Side-chain edits in a minibinder against a group II intron maturase

The chosen site on this Actinomycetes group II intron maturase poses a problem of mixed chemistry. Its largely helical surface is rich in lysine and arginine, with aromatic and aliphatic side chains lying among the charges. A binder has to cover nonpolar surface while leaving the nearby polar groups with either water or a partner.

The target sequence, which may represent one domain of the protein, was: MAFDKNRKQVYTGFLPAVSPDKLTEMSRKLAAWRIHRRTNQTLSEIARWLNPVLRGWFNYFTVFYPSRVKPLCERIDRHLMRWAQWKYERFKRSDKKARQWLKAVRERAPRLFAHWELRY

The starting design was an 82-residue minibinder: EEEEEEEEEEEEEEEEESLSQFINFLARLAEKEAKKMGFVFTEEQEIEMIEMLGDMFGGGDYNLSLAKKKKIIRRAIRKLQQ

The two are predicted to dock like this:
């Protein structure tokens, strides 16, 4: 009985660049790292351990799925926003403030995180 | 005493259109204050300063005089150097 697997394969086969299951898999790995709970680390410390993993992911995915890495980058940024919201009371209730703060960080340090070097 | 803190160099204007622009203004101010104190931030210290600025000023509508902002920033710079 492979029709459930074939349905996933058929869904993937309509999109020659990216598999939805692969994006879901990466999103689960990202969530499992629990970045938002690492409030005892600075953003630079998070970047130091995260960047090698991100570079490995994007070395592989930008070759095969260059137009489809955007949702993954946005998810990474959402986890960084959650981290800021857990760490700083001023951002806790405001996604917009956390997003604006992260924008300021990226403008000042555009190479802090590996994925910020990509356009998305 | 608060008025004298407004006796500033003319290039230090507040930007409050958005929180992002405000934080960037404060970061430039922090770099200038650090240079006056004889320090140049490392990249890591710059990022830590931006985190501290977000924590101290993340309300975006925080109405302190420029001189008071500088005083708070200078204290934060000394904290970074511990």
């Amino acid at each position: 009985m492979a029709f459930d697997k074939n349905r996933k394969q058929v869904y993937t086969g309509f999109l020659p660049a990216v598999s939805p299951d692969k994006l879901t898999e990466m999103s689960r790995k990202l969530a499992a790292w629990r970045i938002h709970r690492r409030t005892n680390q600075t953003l630079s410390e998070i970047a130091r351990w995260l960047n090698p993993v991100l570079r490995g992911w994007f070395n592989y995915f930008t070759v095969f799925y260059p137009s489809r890495v955007k949702p993954l980058c946005e998810r990474i940024d959402r986890h960084l926003m959650r981290w800021a919201q857990w760490k700083y009371e001023r951002f806790k209730r405001s996604d917009k403030k956390a997003r604006q703060w992260l924008k300021a960080v990226r403008e000042r340090a555009p190479r802090l995180f590996a994925h910020w070097e990509l356009r998305y | 005493e608060e008025e004298e803190e407004e006796e500033e160099e003319e290039e230090e204007e507040e930007e409050e259109e958005s929180l992002s622009q405000f934080i960037n203004f404060l970061a430039r101010l922090a770099e200038k204050e650090a240079k006056k104190m004889g320090f140049v931030f490392t990249e890591e210290q710059e990022i830590e300063m931006i985190e501290m600025l977000g924590d101290m000023f993340g309300g975006g509508d925080y109405n302190l005089s420029l001189a008071k902002k500088k005083k708070i920033i200078r204290r934060a710079i000394r904290k970074l150097q511990q």

All structures described here, and all gains, losses and unchanged results, were computed rather than measured. Each mutant was made from the best design so far and compared with it.

The first mutant carried I47V in binder helix 3, where Ile47 lay against target Leu112. Predicted binding was essentially unchanged, and the edit was not kept. Valine still reached Leu112 and also met target Leu43, suggesting that a smaller branched side chain could serve this nonpolar patch.

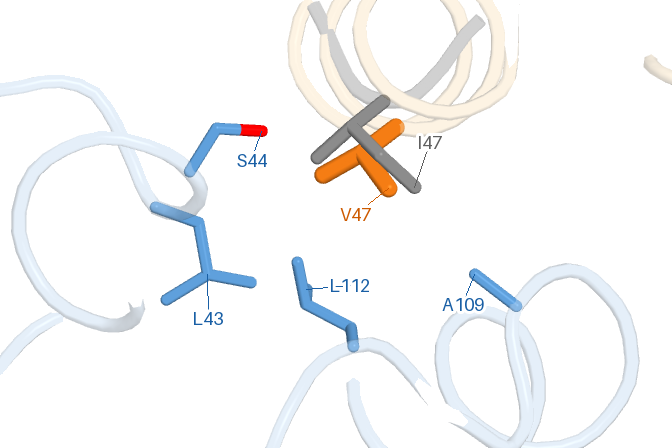
I47V beside target Leu43, Ala109 and Leu112, with the old side chain in gray, the new one in orange and target residues in blue. These views use one predicted model apiece and draw its polar contacts as dashes; the text goes by what most predictions agree on, which may be fewer bonds.

L19I and E46N were made together. Leu19, in binder helix 2, rested against target Lys97 and Gln100, while Glu46, in helix 3, formed a salt bridge with target Arg108. The mutant was predicted to bind more weakly. It could not be placed reliably on the target, and either the altered branching or the lost charge might have been responsible.

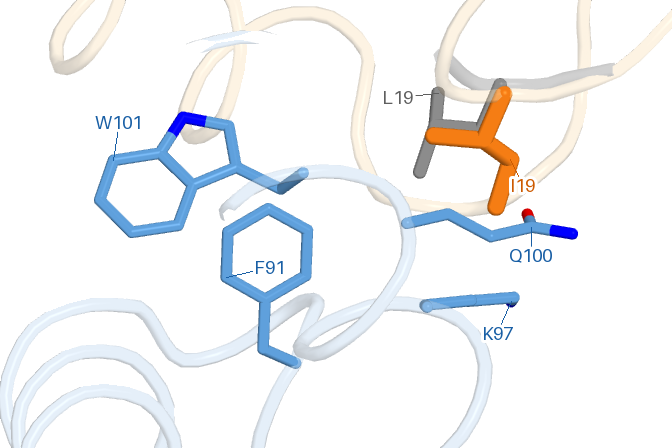
L19I with target Phe91, Lys97, Gln100 and Trp101.

E51L replaced a helix 3 glutamate that touched target Thr42, Leu43 and Trp101, formed a salt bridge with Lys87, and hydrogen-bonded to Tyr88 and the Leu43 backbone. The predicted effect was negative. The modelled complex was uncertain, but leucine cannot make those polar interactions, which probably explained the loss.

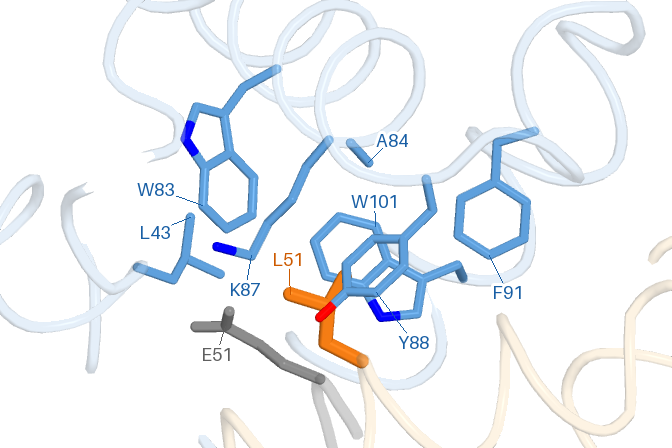
E51L with target Leu43, Trp83, Lys87, Tyr88 and Trp101.

E51I put isoleucine in place of the same glutamate, beside target Lys87 and Tyr88. This mutant was inferior by the score and also lacked a dependable binding geometry. Together, the two results suggested that nonpolar bulk could not stand in for the carboxylate.

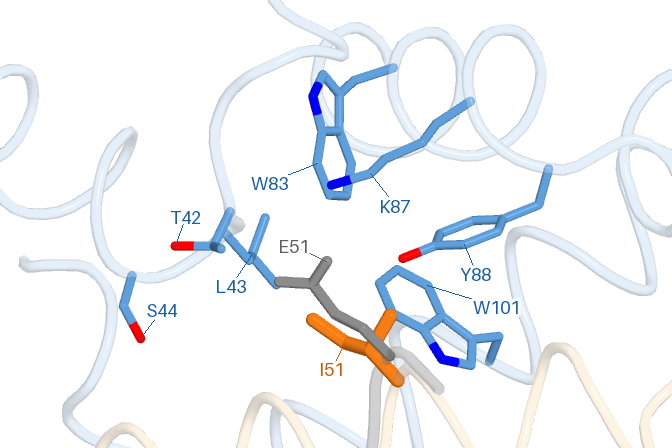
E51I laid onto the earlier design's pose, near target Thr42, Leu43, Lys87, Tyr88 and Trp101.

The next mutant combined I50T and D55E in helix 3. Binder Ile50 contacted target Val105 and Arg108 and had a backbone hydrogen bond to Trp101; binder Asp55 lay against target Tyr88 and had a backbone hydrogen bond to Arg90. Predicted binding was reduced, and the new contacts could not be assigned with confidence. Threonine may have covered Val105 poorly, although the longer acid at position 55 could also have contributed.

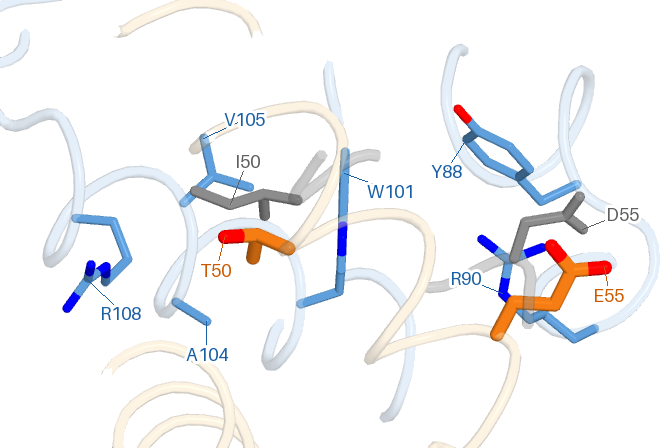
I50T and D55E with target Tyr88, Arg90, Trp101, Val105 and Arg108.

E44R reversed the charge of a helix 3 residue that was paired with target Arg48. The predicted effect was neutral, and glutamate stayed. Arginine only grazed target Ser44 and Glu45, so the original salt bridge appeared dispensable.

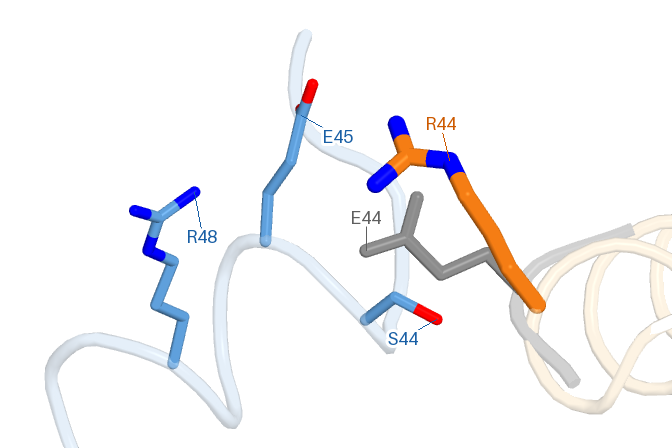
E44R with target Ser44, Glu45 and Arg48.

D55N removed the charge from binder Asp55, the neighbour of target Tyr88 and Arg90. The mutant was about level by the score and was not retained. Asparagine preserved both contacts, implying that neither needed an acid. Elsewhere, binder Asp61 gained a salt bridge to target Arg90, which may have compensated.

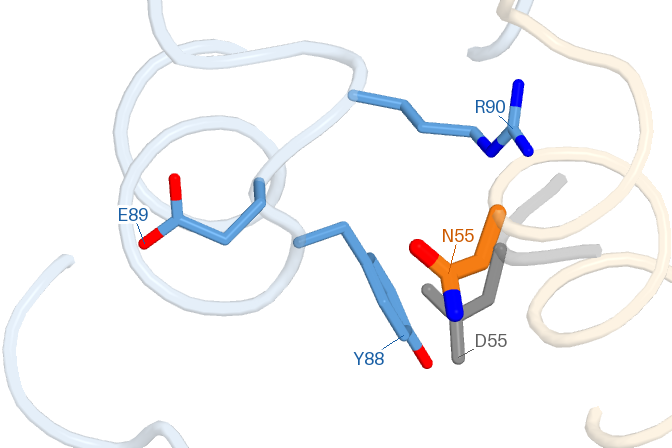
D55N with target Tyr88, Glu89 and Arg90.

L19H changed the helix 2 leucine that leaned on target Lys97 and Gln100. The result was expected to be a weaker binder, and its position on the target was unresolved. Leucine plausibly fitted the methylene groups of those long side chains better than a polar ring did.

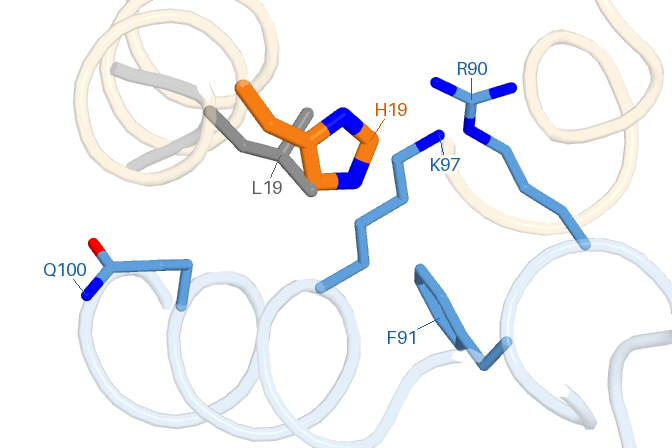
L19H with target Arg90, Phe91, Lys97 and Gln100.

E46L exchanged the helix 3 glutamate paired with target Arg108 for a nonpolar residue. Predicted binding was reduced, leaving the starting design as the best so far. No trustworthy complex emerged, but the result suggested a role for negative charge here, consistent with the earlier mutant containing E46N.

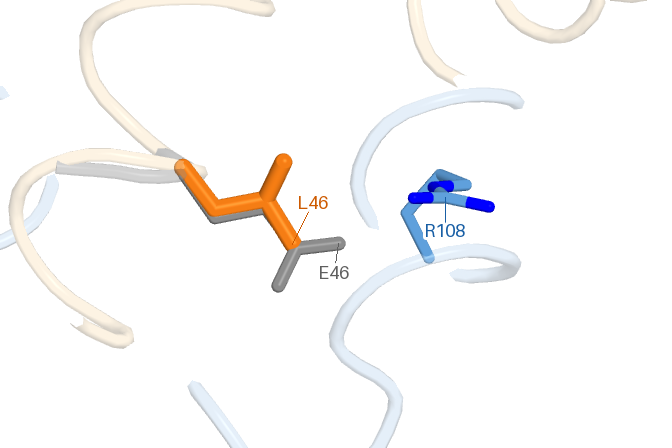
E46L laid onto the earlier design's pose, beside target Arg108.

E31D and M56N came as a pair. Glu31, in binder helix 2, formed a salt bridge with target Arg108, and Met56, in helix 3, had a backbone hydrogen bond to target Arg90. The mutant was predicted to bind more tightly, and both edits were carried forward. Asp31 kept the bridge, whereas Asn56 made only faint contact with Arg90. Farther away, binder Glu12 and Glu16 met target Lys96 and binder Glu15 paired with target Lys97, while some contacts with target Glu107 and Arg108 were lost. This comparison could not credit either edit alone.

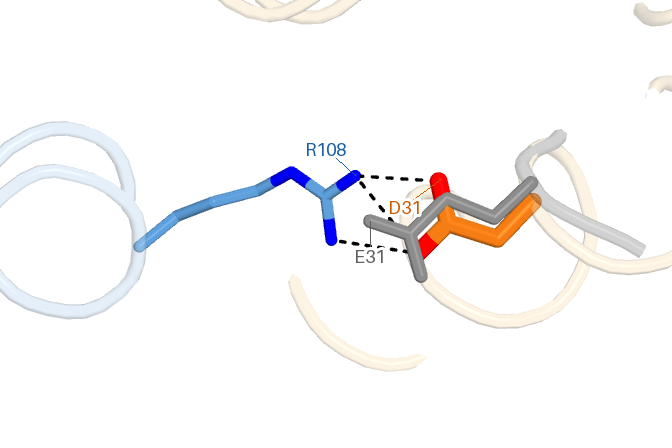
E31D beside target Arg108.

E14F introduced an aromatic ring in helix 2, where Glu14 had no persistent contact with the target. Predicted binding was greatly improved, and this mutant became the best design so far. Phe14 made no lasting contact either, and the links from binder Glu12, Glu15 and Glu16 to target Lys96, Lys97 and Arg99, respectively, disappeared. The contacts therefore did not explain the gain. One possibility was that interrupting a long run of mutually repelling glutamates steadied the binder's helix.

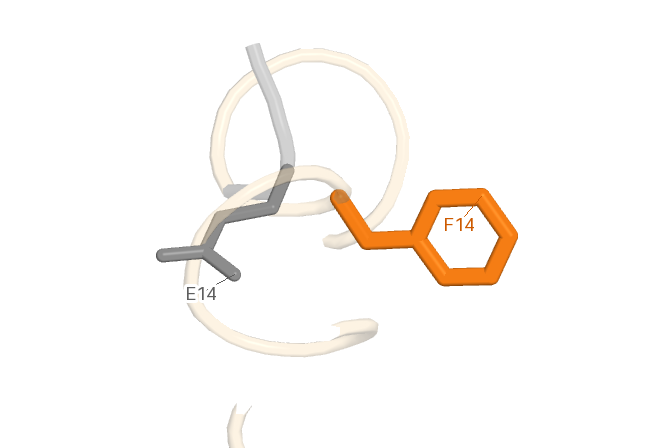
E14F, with no target residue close enough to be drawn.

L19H was then made in this new background, where Leu19 still touched target Lys97 and Gln100. The predicted effect was strongly negative, and the binder again could not be positioned with confidence. The apparent preference for leucine had persisted through the changes elsewhere.

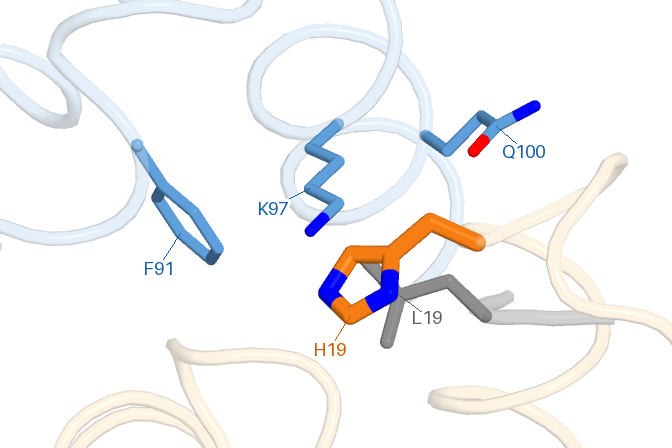
L19H with target Phe91, Lys97 and Gln100.

I50M altered the helix 3 isoleucine that sat against target Trp101, Val105 and Arg108. The mutant was superior by the score, and the edit was kept. Met50 retained the backbone hydrogen bond to Trp101 and the contacts with Val105 and Arg108, but its remaining packing shifted from Trp101 to target Ala104. A longer, flexible side chain may have followed this surface more closely while preserving the nonpolar character that threonine had reduced.

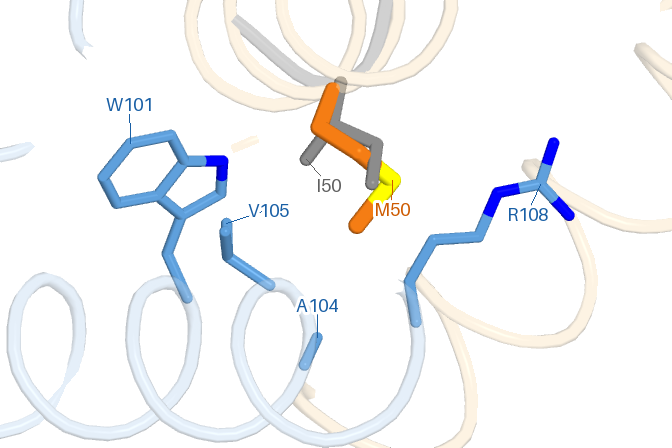
I50M with target Trp101, Ala104, Val105 and Arg108.

E5F replaced a helix 1 glutamate that did not consistently touch the target. Predicted binding was about the same, so the edit was dropped. Phe5 likewise found no stable partner, and the benefit seen at position 14 evidently did not extend to every glutamate in the acidic stretch.

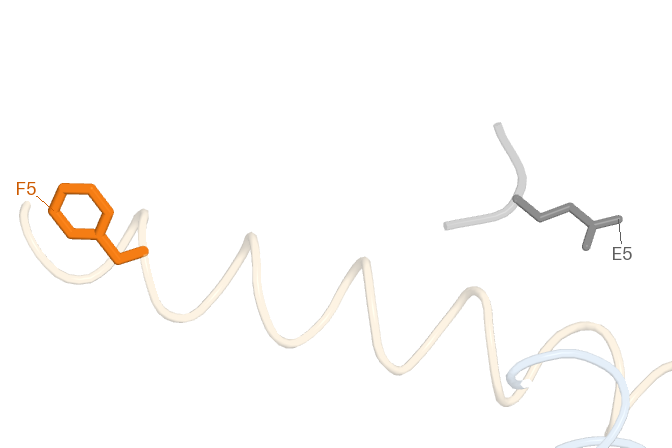
E5F with the old binder laid onto the new pose and no target residue near enough to be drawn.

D31E restored the original helix 2 residue where Asp31 was paired with target Arg108. The predicted effect was neutral, and aspartate remained. Glu31 held the same salt bridge, and binder Glu46 regained its own bridge to Arg108. Either acid thus seemed adequate, which pointed to M56N as the likelier source of the earlier paired gain, although the background had since changed.

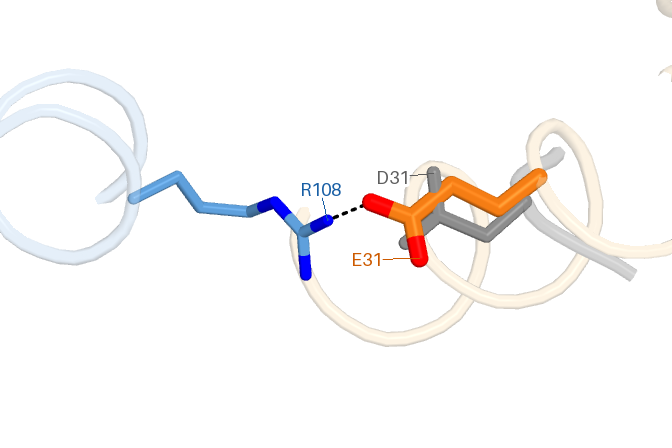
D31E beside target Arg108.

E17T changed a helix 2 glutamate that only brushed target Gln100. The mutant was comparable by the score and was set aside. Threonine had no regular contact with the target, as might be expected of a peripheral position.

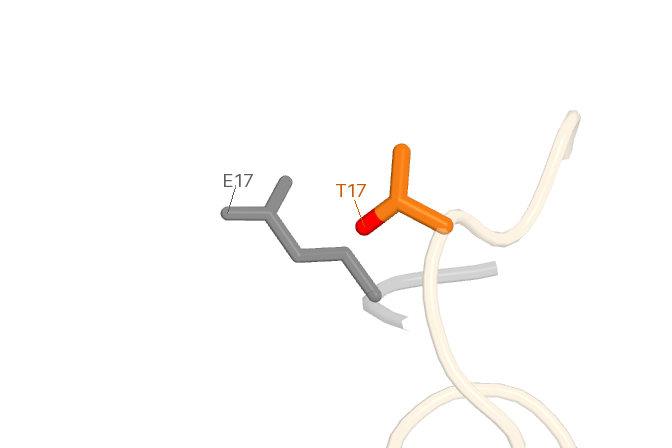
E17T with the old binder laid onto the new pose and no target residue within drawing range.

E16V removed a helix 2 glutamate that formed a salt bridge with target Arg99 and met Gln100 through both packing and a backbone hydrogen bond. Predicted binding was effectively unchanged, and Glu16 was retained. Valine maintained none of these interactions, so they probably added little net stability, as is common for polar contacts exposed to water.

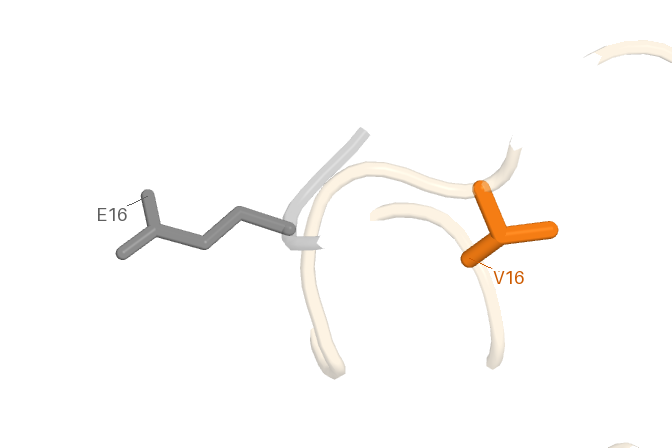
E16V with the old binder laid onto the new pose and no target residue close enough to appear.

D31Y and N56E were introduced together. Binder Asp31 had its salt bridge to target Arg108, and binder Asn56 by then had a backbone hydrogen bond to target Arg90. This mutant was expected to be a weaker binder. Glu56 kept the backbone bond, but Tyr31 had no sustained target contact, and binder Asn24 no longer touched target Ala104. Loss of the bridge was a plausible cause, though an effect of N56E could not be excluded.

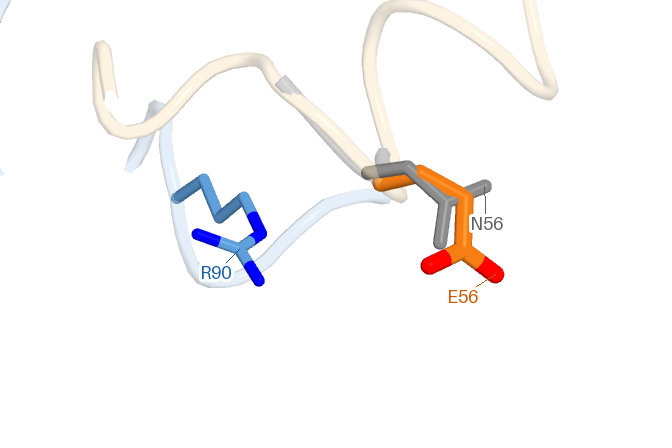
N56E beside target Arg90.

The best design overall carried E14F, E31D, I50M and M56N. Its interface was modelled with confidence, and it was predicted to bind far more tightly than the starting design. Its sequence was: EEEEEEEEEEEEEFEEESLSQFINFLARLADKEAKKMGFVFTEEQEIEMMEMLGDNFGGGDYNLSLAKKKKIIRRAIRKLQQ

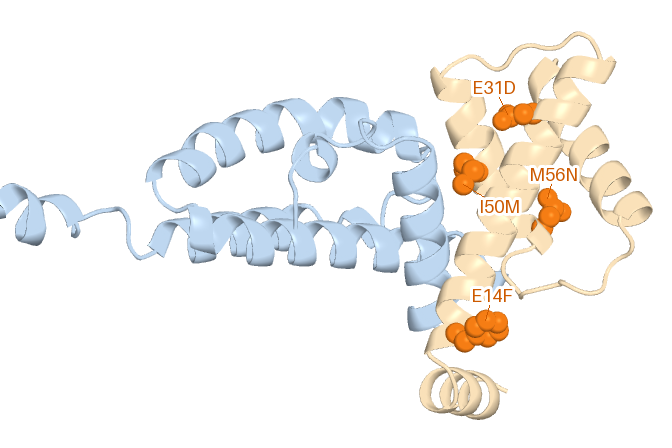
The whole final complex, with the target in pale blue, the binder in pale orange and the side chains that differ from the start as orange spheres.

Overall, the predictions favored an interface carried by binder helices 2 and 3. Its clearest preferences were leucine at position 19 against target Lys97 and Gln100, methionine at 50 across target Ala104, Val105 and Arg108, and glutamate at 51 to engage target Lys87, Tyr88 and the Leu43 backbone. Near target Arg108, they favored either acid at binder position 31 and glutamate at 46, although the latter's salt bridge was absent from the final model. They also favored phenylalanine at binder position 14 and, less certainly, asparagine at 56, for reasons the contacts did not reveal. Binder positions 5, 16, 17, 44, 47 and 55 tolerated the single edits tried. The changes to avoid were histidine at 19 and aliphatic residues at 46 or 51; isoleucine at 19, tyrosine at 31, asparagine at 46, threonine at 50 and glutamate at 55 or 56 were disfavored only as members of paired edits.